Designing a minibinder against a Staphylococcus replication initiator protein

The target was the replication initiator A N-terminal domain-containing protein from Staphylococcus.

Target sequence: MGQPNTKHFVIDKILFEKEEYRSLSDGAKLTYGILDDYIKVAIDNKWIDQDGIYIWISSEQLGYILNKSNNTVSKIKKELEEVGLLKQKRVGRSQPNKLYIAEPTE

Starting binder sequence: MSEKEKFLKRYVEIAEKALREYEEARRRGEDTVETRFPRRNLRNALYGVRKIEGVTEEDFSSVKSPRVRKMLKKYLEVVESEEQQ

Here is the predicted structure of the unmutated complex.
Amino acid sequence: MGQPNTKHFVIDKILFEKEEYRSLSDGAKLTYGILDDYIKVAIDNKWIDQDGIYIWISSEQLGYILNKSNNTVSKIKKELEEVGLLKQKRVGRSQPNKLYIAEPTE
Amino acid sequence: MSEKEKFLKRYVEIAEKALREYEEARRRGEDTVETRFPRRNLRNALYGVRKIEGVTEEDFSSVKSPRVRKMLKKYLEVVESEEQQ
């Protein structure tokens, strides 16, 4: 039951308004909105550790959602990390990284 | 420990840690990038508490931080209002 069941997700307007986020590609802005919606899934699946609630999906799964290659997903994740909206934590071999997102304010 | 008590403890611990990190980052420089992860972690943890079945204000009496307890109470009230819309 840990799947999103809404027909919508929200893209925060601040990603288009704040100067430091204007350099993000359209794909990166879209991806942040998708990850934001996945927080509900993470809570339903009890994806929680001492660092917070994390989104635990593979780059392949994210690429499927975005209709993008793994290389593009990797680049998008780097974009989000560079502006301080994403952190990743490696779990182990053959396991997805844990993804922690930040609040995009000010 | 029940499932409710187990997850409540985890979310409260995250909220308390996030609040400490937020306040520390604010002391070093207001509205810095360093406040953005703690702010999100706090919001996520408060939302997570709401999703635990059977949580009420009485469950917050054991929460050590008065600030976190106040936030949990307020967040529970706000979510109830939004659900009626």

Nothing here was measured: every structure and every effect on binding is a computed prediction.

1. The first mutant changed binder phenylalanine 7 to tryptophan, and the predicted verdict was beneficial. In helix 1, the phenylalanine had rested against target Lys46. The larger indole ring kept that contact and reached target Ile48, probably covering more of this loop's nonpolar surface. Elsewhere, binder Asp31 came against target Thr105. This mutant became the current lead.

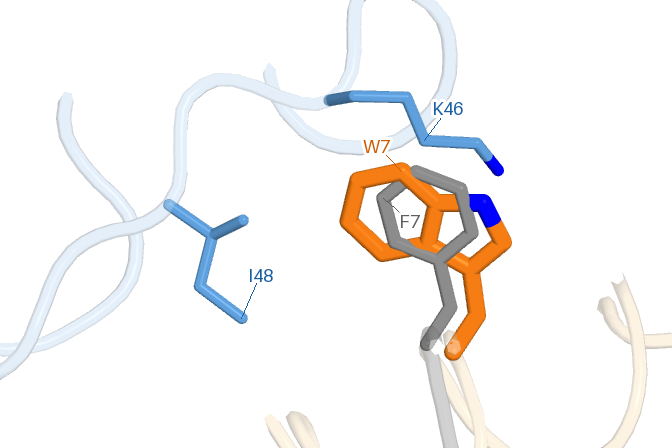
Phenylalanine 7 to tryptophan beside target Lys46 and Ile48, with the old side chain gray, the new one orange and target residues blue. These views use one predicted model apiece and draw its polar contacts as dashes; the description keeps to bonds found in a majority of the models.

2. Introducing asparagine 41 to glutamine and lysine 51 to valine, both in binder helix 2, was predicted to raise binding. Asn41 had hydrogen-bonded to the backbone of target Asp51. The longer glutamine bonded instead to the backbone of target Ile53 and lay against Gly52 and Ile53. Binder position 51 had no lasting contact before or after. Binder Tyr11 gained a backbone partner in target Ile43, while binder Arg10 lost one in target Ile48. Glutamine's closer fit is a plausible cause, but neither swap was tested alone. Both entered the current lead.

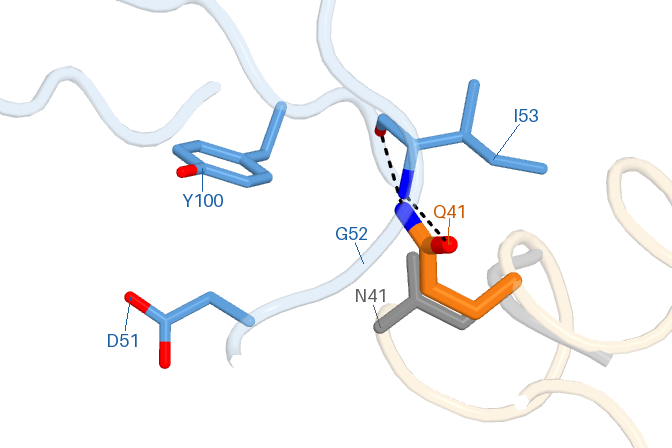
Asparagine 41 to glutamine, with target Asp51, Gly52, Ile53 and Tyr100.

3. A mutant combining arginine 10 to phenylalanine with aspartate 31 to glycine was built from the current lead, and it was the weaker predicted binder. In helix 1, the new ring kept arginine's contact with target Ile48 and added Asp49. In the binder's loop, glycine removed a negative charge near target Glu106 and made no contact itself. These seemingly harmless changes do not explain the loss, and the pair was dropped.

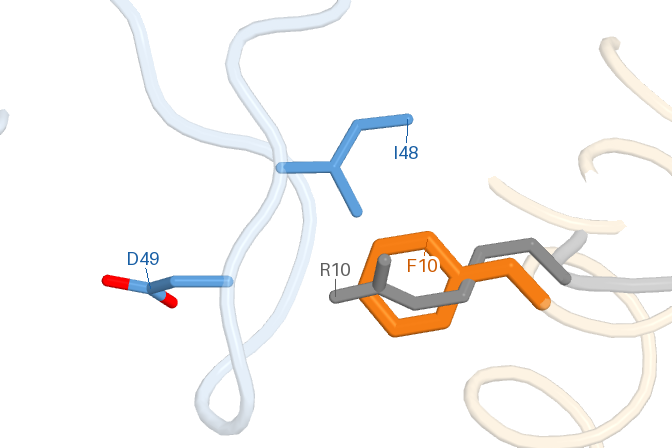
Arginine 10 to phenylalanine, with target Ile48 and Asp49.

4. For arginine 10 to lysine alone, the computed verdict was inconsequential. Lysine kept the positive charge but gave up the contact with target Ile48, which suggests that this contact contributed little. The current lead kept arginine.

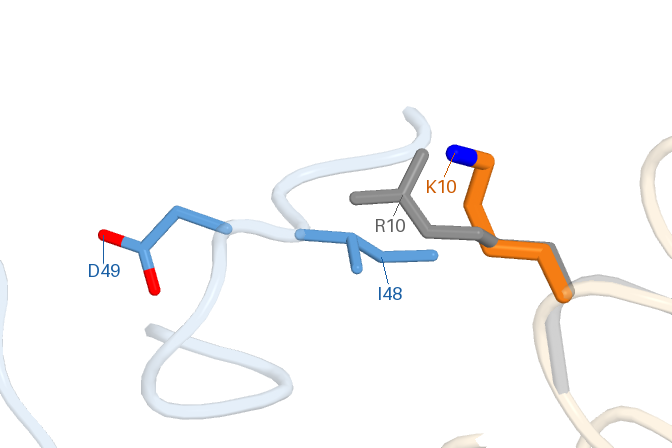
Arginine 10 to lysine, with target Ile48 and Asp49.

5. Swapping lysine 17 to glutamine and arginine 40 to lysine was expected to lower binding. In helix 1, Gln17 only grazed target Gln50, whose backbone the lysine had hydrogen-bonded. In helix 2, Lys40 retained arginine's salt bridge to target Asp36 and its seat along Ile101, Ala102 and Glu103. It added a bridge to Glu103 but lost the hydrogen bond to target Tyr32. Neighboring binder Arg43 also lost its bridge to target Asp36. Either swap could have been responsible, and neither was kept.

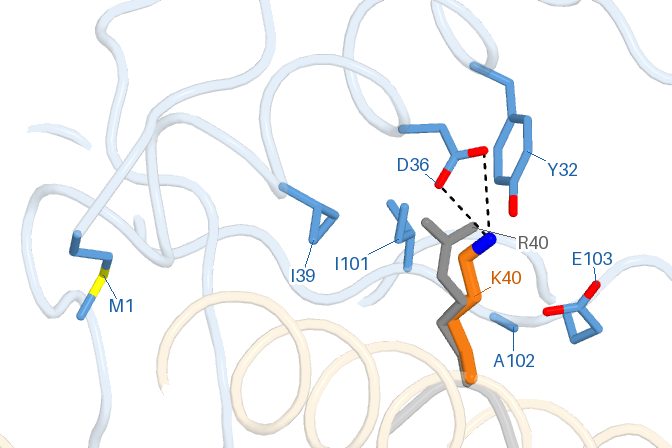
Arginine 40 to lysine, with target residues including Tyr32, Asp36 and Glu103.

6. The arginine 40 to threonine mutant, made from the current lead, bound more weakly in the prediction. Threonine still touched target Ile101 through Glu103 and formed hydrogen bonds with Glu103, but it no longer reached Tyr32 or Asp36. Nearby, binder Arg36 and Arg39 lost contacts with target Glu103, and binder Phe37 lost target Leu85. The cost may have come partly from this disturbance of its neighbors. Arginine stayed.

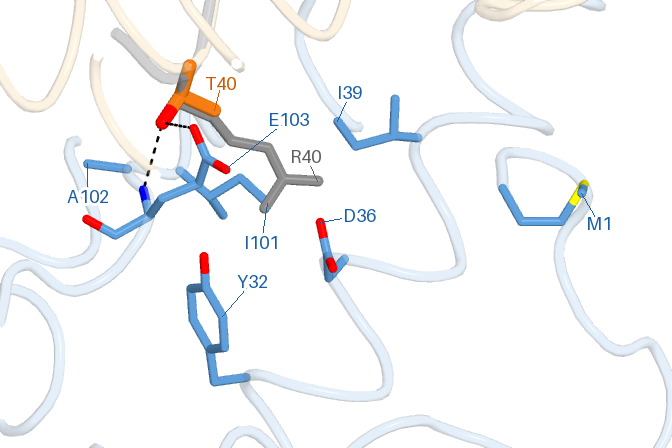
Arginine 40 to threonine, with target residues including Tyr32, Asp36, Ile101 and Glu103.

7. For lysine 17 to arginine with arginine 43 to valine, the predicted verdict was strongly detrimental. Arg17 preserved the hydrogen bond to the backbone of target Gln50. In binder helix 2, however, Arg43 had formed salt bridges with target Asp36 and Glu103, and the short, uncharged valine held on to neither. Leaving these acids without that partner is the likelier cause, although the swaps were not separated. Both were discarded.

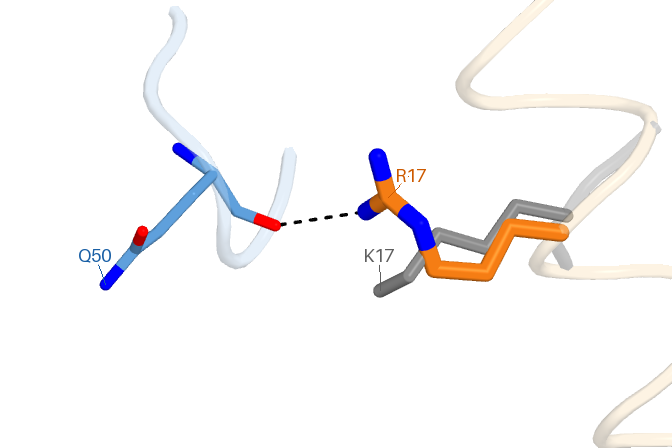
Lysine 17 to arginine, with target Gln50.

8. Introducing glutamate 30 to proline was predicted to leave binding essentially intact. Neither residue made lasting contact with the target from this position in the binder's loop. Proline restricts the backbone, which the loop apparently tolerated without profiting. The current lead was unchanged.

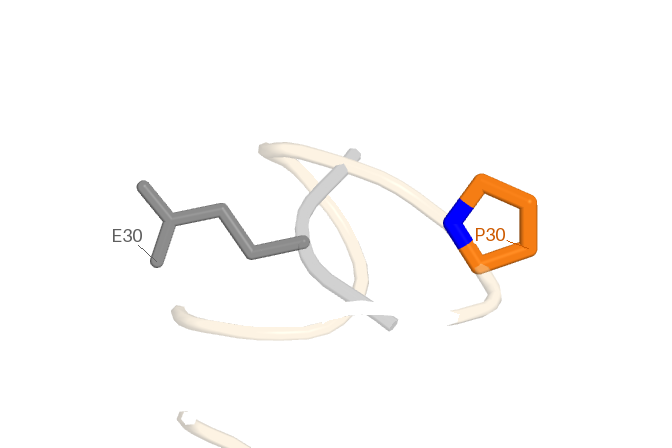
Glutamate 30 to proline, with the old binder overlaid on the new pose and no target residue near enough to draw.

9. The tyrosine 11 to tryptophan mutant was built from the current lead and was modelled as neither stronger nor weaker. From helix 1, tyrosine had touched target Ile48 and Ile53 and hydrogen-bonded to the backbone of Ile43. Tryptophan lost that bond but spread across target Ile43, Lys46, Ile48 and Ile53, while binder Asn44 lost touch with Ile53. The gains and losses may have cancelled, and tyrosine was retained.

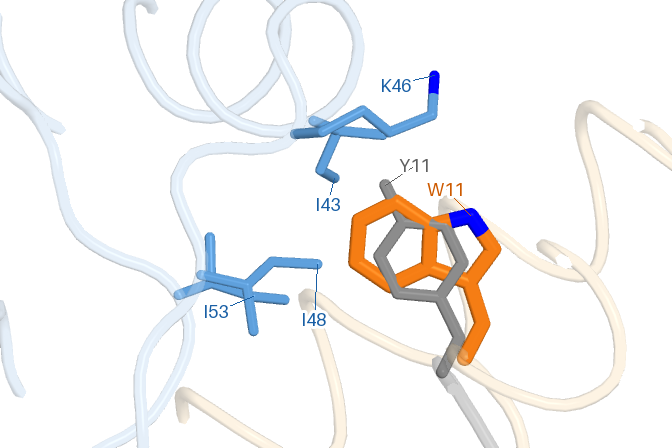
Tyrosine 11 to tryptophan, with target Ile43, Lys46, Ile48 and Ile53.

10. For aspartate 31 to asparagine with arginine 43 to histidine, the computed verdict was detrimental. Asn31 removed the like charge near target Glu106 and found no partner. Histidine, shorter than arginine and mostly neutral, lost the salt bridges to target Asp36 and Glu103. A new contact between binder Tyr47 and target Pro4 evidently did not compensate. As in mutant 7, the lost bridges were the natural suspect, though a second swap again clouded the comparison. The pair was dropped.

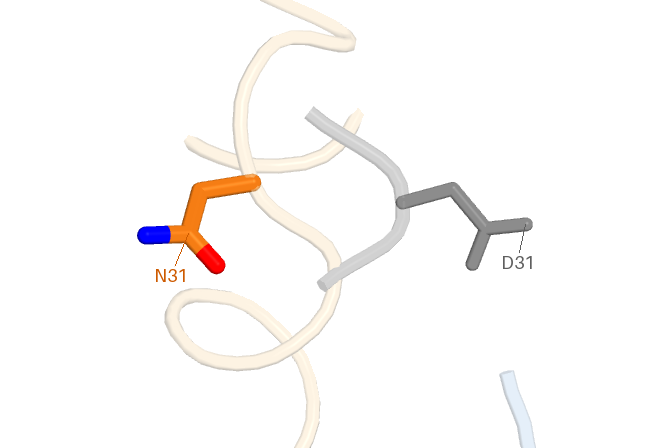
Aspartate 31 to asparagine, with the old binder overlaid on the new pose and no target residue within drawing range.

11. Swapping arginine 36 to alanine was predicted to reduce binding. In binder helix 2, this arginine had formed a salt bridge with target Glu20 and hydrogen bonds with Tyr21 and the backbone of Thr105. Alanine kept only the main-chain hydrogen bond to target Glu103. The side chain's polar contacts therefore seemed to outweigh any repulsion from nearby target Lys18, and arginine stayed.

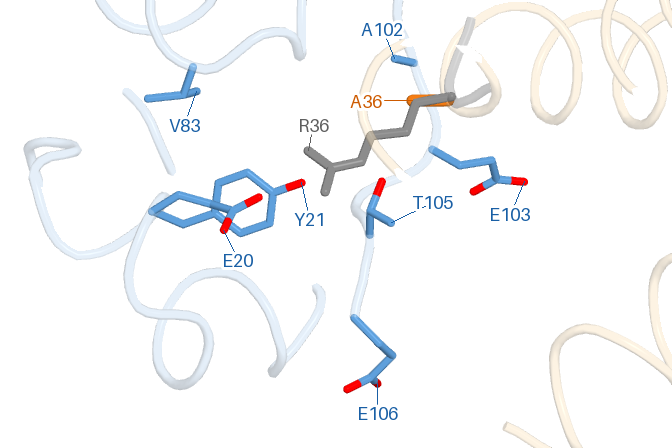
Arginine 36 to alanine, with target residues including Glu20, Tyr21, Glu103 and Thr105.

12. A mutant with arginine 36 to tyrosine and phenylalanine 37 to glutamate came from the current lead, and it was by far the weaker predicted binder. It could not be placed reliably on the target, so its contacts are unknown. In the lead, binder Phe37 nestled among target Gly84, Leu85, Leu86, Lys87, Tyr100, Ile101 and Ala102. A carboxylate would probably suit this largely nonpolar site poorly, and tyrosine could not replace the salt bridge to target Glu20. Neither swap was kept.

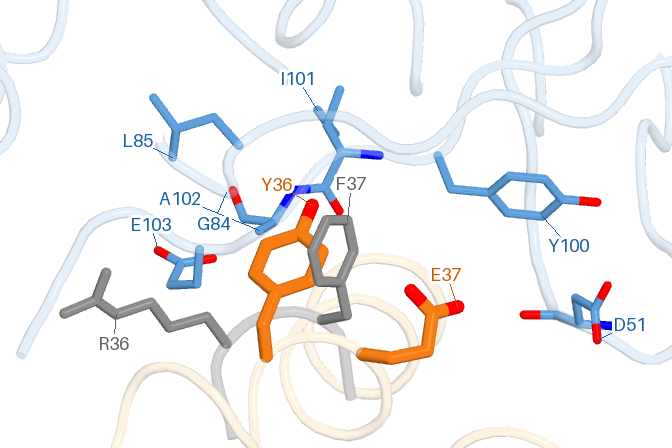
Arginine 36 to tyrosine and phenylalanine 37 to glutamate, laid onto the earlier design's pose beside target residues including Leu85, Tyr100 and Ile101.

13. For arginine 36 to tyrosine with arginine 40 to asparagine, the predicted verdict was severely detrimental. Again no trustworthy binding pose emerged. The swaps removed the positive charges that had paired with target Glu20 and Asp36, which may have left the acidic surface without enough partners. This mutant alone could not apportion the loss, and it was set aside.

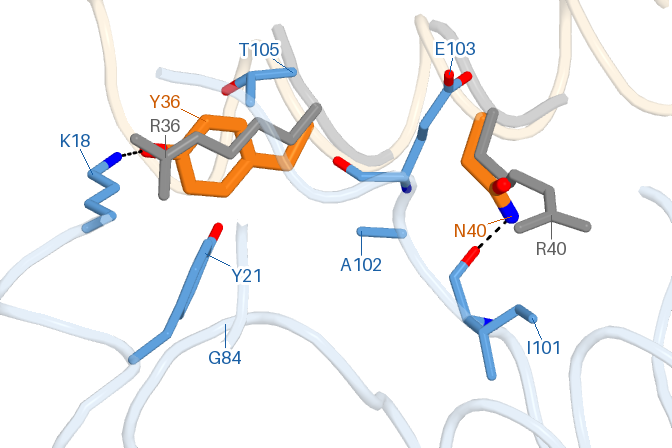
Arginine 36 to tyrosine and arginine 40 to asparagine, with target residues including Lys18, Tyr21 and Glu103.

14. Introducing phenylalanine 37 to leucine and arginine 40 to glutamate was expected to lower binding sharply. The pose was too uncertain to show new contacts. Leucine offered less surface than the ring it replaced, and glutamate put a negative charge where arginine had sat by target Asp36 and Glu103. Poorer filling and repulsion could both have contributed. The current lead stood.

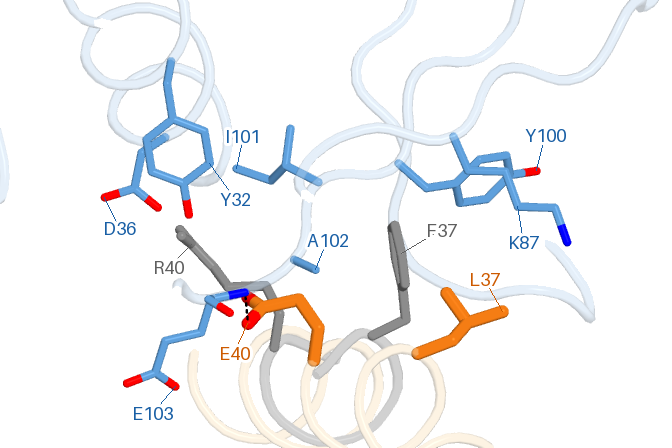
Arginine 40 to glutamate and phenylalanine 37 to leucine, with target residues including Asp36, Lys87, Tyr100 and Glu103.

15. The arginine 36 to glutamate mutant was made from the current lead and was computed to bind far more weakly. Glutamate kept the main-chain bond to target Glu103 and lay against that residue, but lost the links to Glu20, Tyr21 and Thr105. Alanine had lost the same links at a smaller cost, so the extra penalty probably came from placing an acid among the target's glutamates. The swap was rejected.

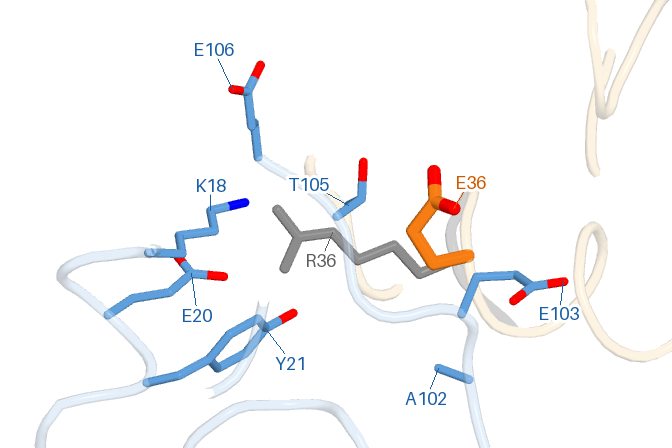
Arginine 36 to glutamate, with target residues including Lys18, Glu20, Glu103 and Glu106.

16. For arginine 40 to asparagine alone, the predicted verdict was inconsequential. Asparagine gave up target Tyr32 and Asp36 but stayed against Ile101 through Glu103 and hydrogen-bonded to Glu103. The salt bridge was thus dispensable in this setting. Threonine had made similar contacts and fared worse, perhaps because it unsettled binder residues 36, 37 and 39, as asparagine did not. The result also pointed to binder Tyr36, alone or in combination, as the problem in mutant 13. The current lead kept Arg40.

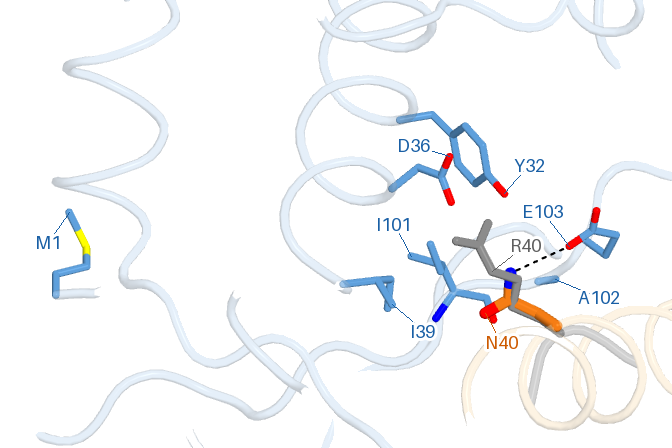
Arginine 40 to asparagine, with target residues including Tyr32, Asp36, Ala102 and Glu103.

17. Swapping phenylalanine 37 to isoleucine was predicted to weaken binding. Isoleucine still touched target Ile101 and Ala102, but lost Gly84 through Lys87 and Tyr100, although binder Val33 picked up target Gly84. Being hydrophobic was apparently not enough, and the site seemed to need the reach of the ring. Phenylalanine stayed.

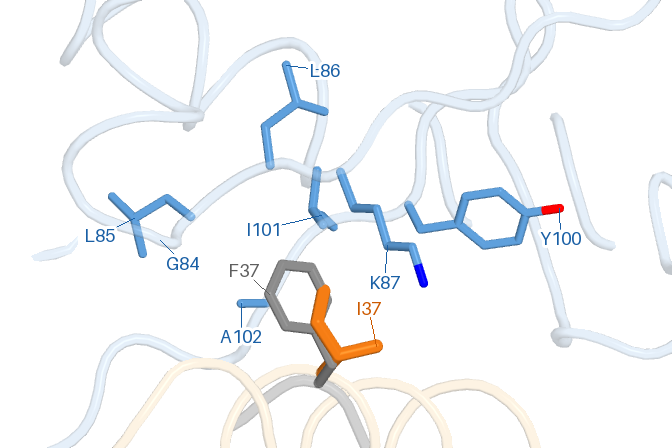
Phenylalanine 37 to isoleucine, with target Gly84 through Lys87 and Tyr100 through Ala102.

18. The glycine 48 to alanine mutant was built from the current lead, and it was the stronger predicted binder. In helix 2, glycine had only brushed target Ile43, whereas alanine's methyl group sat against it. Filling this gap probably helped, as may alanine's greater preference for helices. The gain came despite lost contacts between binder Arg10 and target Ile48, binder Arg36 and target Tyr21, and binder Asn44 and target Ile53. This mutant became the current lead.

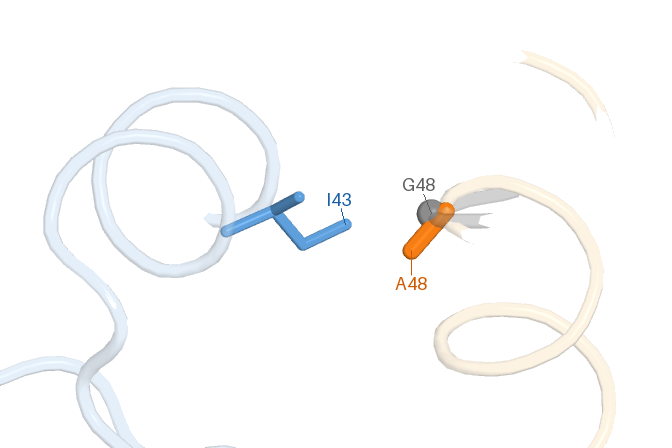
Glycine 48 to alanine, with target Ile43.

Mutant 18 was the best design overall. It carried phenylalanine 7 to tryptophan, asparagine 41 to glutamine, lysine 51 to valine and glycine 48 to alanine. It was predicted to bind far better than the starting design, with a confidently modelled interface.

Final binder sequence: MSEKEKWLKRYVEIAEKALREYEEARRRGEDTVETRFPRRQLRNALYAVRVIEGVTEEDFSSVKSPRVRKMLKKYLEVVESEEQQ

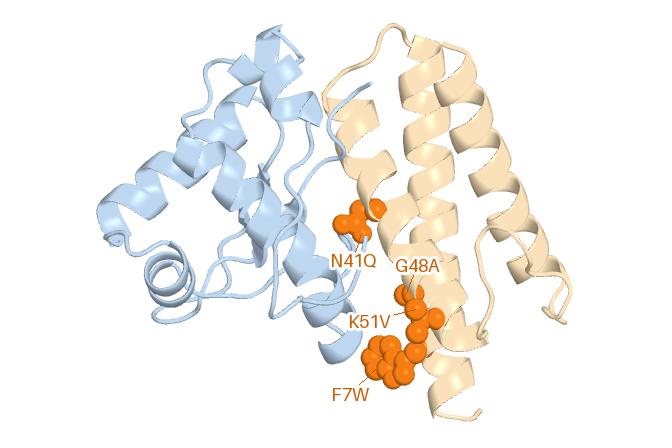
The whole final complex, with the target pale blue, the binder pale orange and side chains that differ from the start as orange spheres.

Taken together, the predictions favored nonpolar cover for the target's isoleucine-rich surface. Binder Trp7 met target Lys46 and Ile48, binder Tyr11 met target Ile43, Ile48 and Ile53, and binder Ala48 met target Ile43. Binder Ile14, Asn44 and Tyr47 added to this cover but were never varied. Binder Gln41 suited the target backbone at Ile53, though its benefit was seen only alongside Val51. At binder position 37, the predictions favored an aromatic ring spanning the site between target Leu85 and Tyr100.

Facing the target's acids, they favored arginine at binder position 36 for Glu20 and probably at 43 for Asp36 and Glu103. Binder position 40 accepted arginine or asparagine, but threonine was worse. The changes to avoid were an acid or alanine at binder position 36, a smaller side chain at 37 and, on the evidence of paired swaps only, tyrosine at 36, acids at 37 or 40 and loss of the positive charge at 43.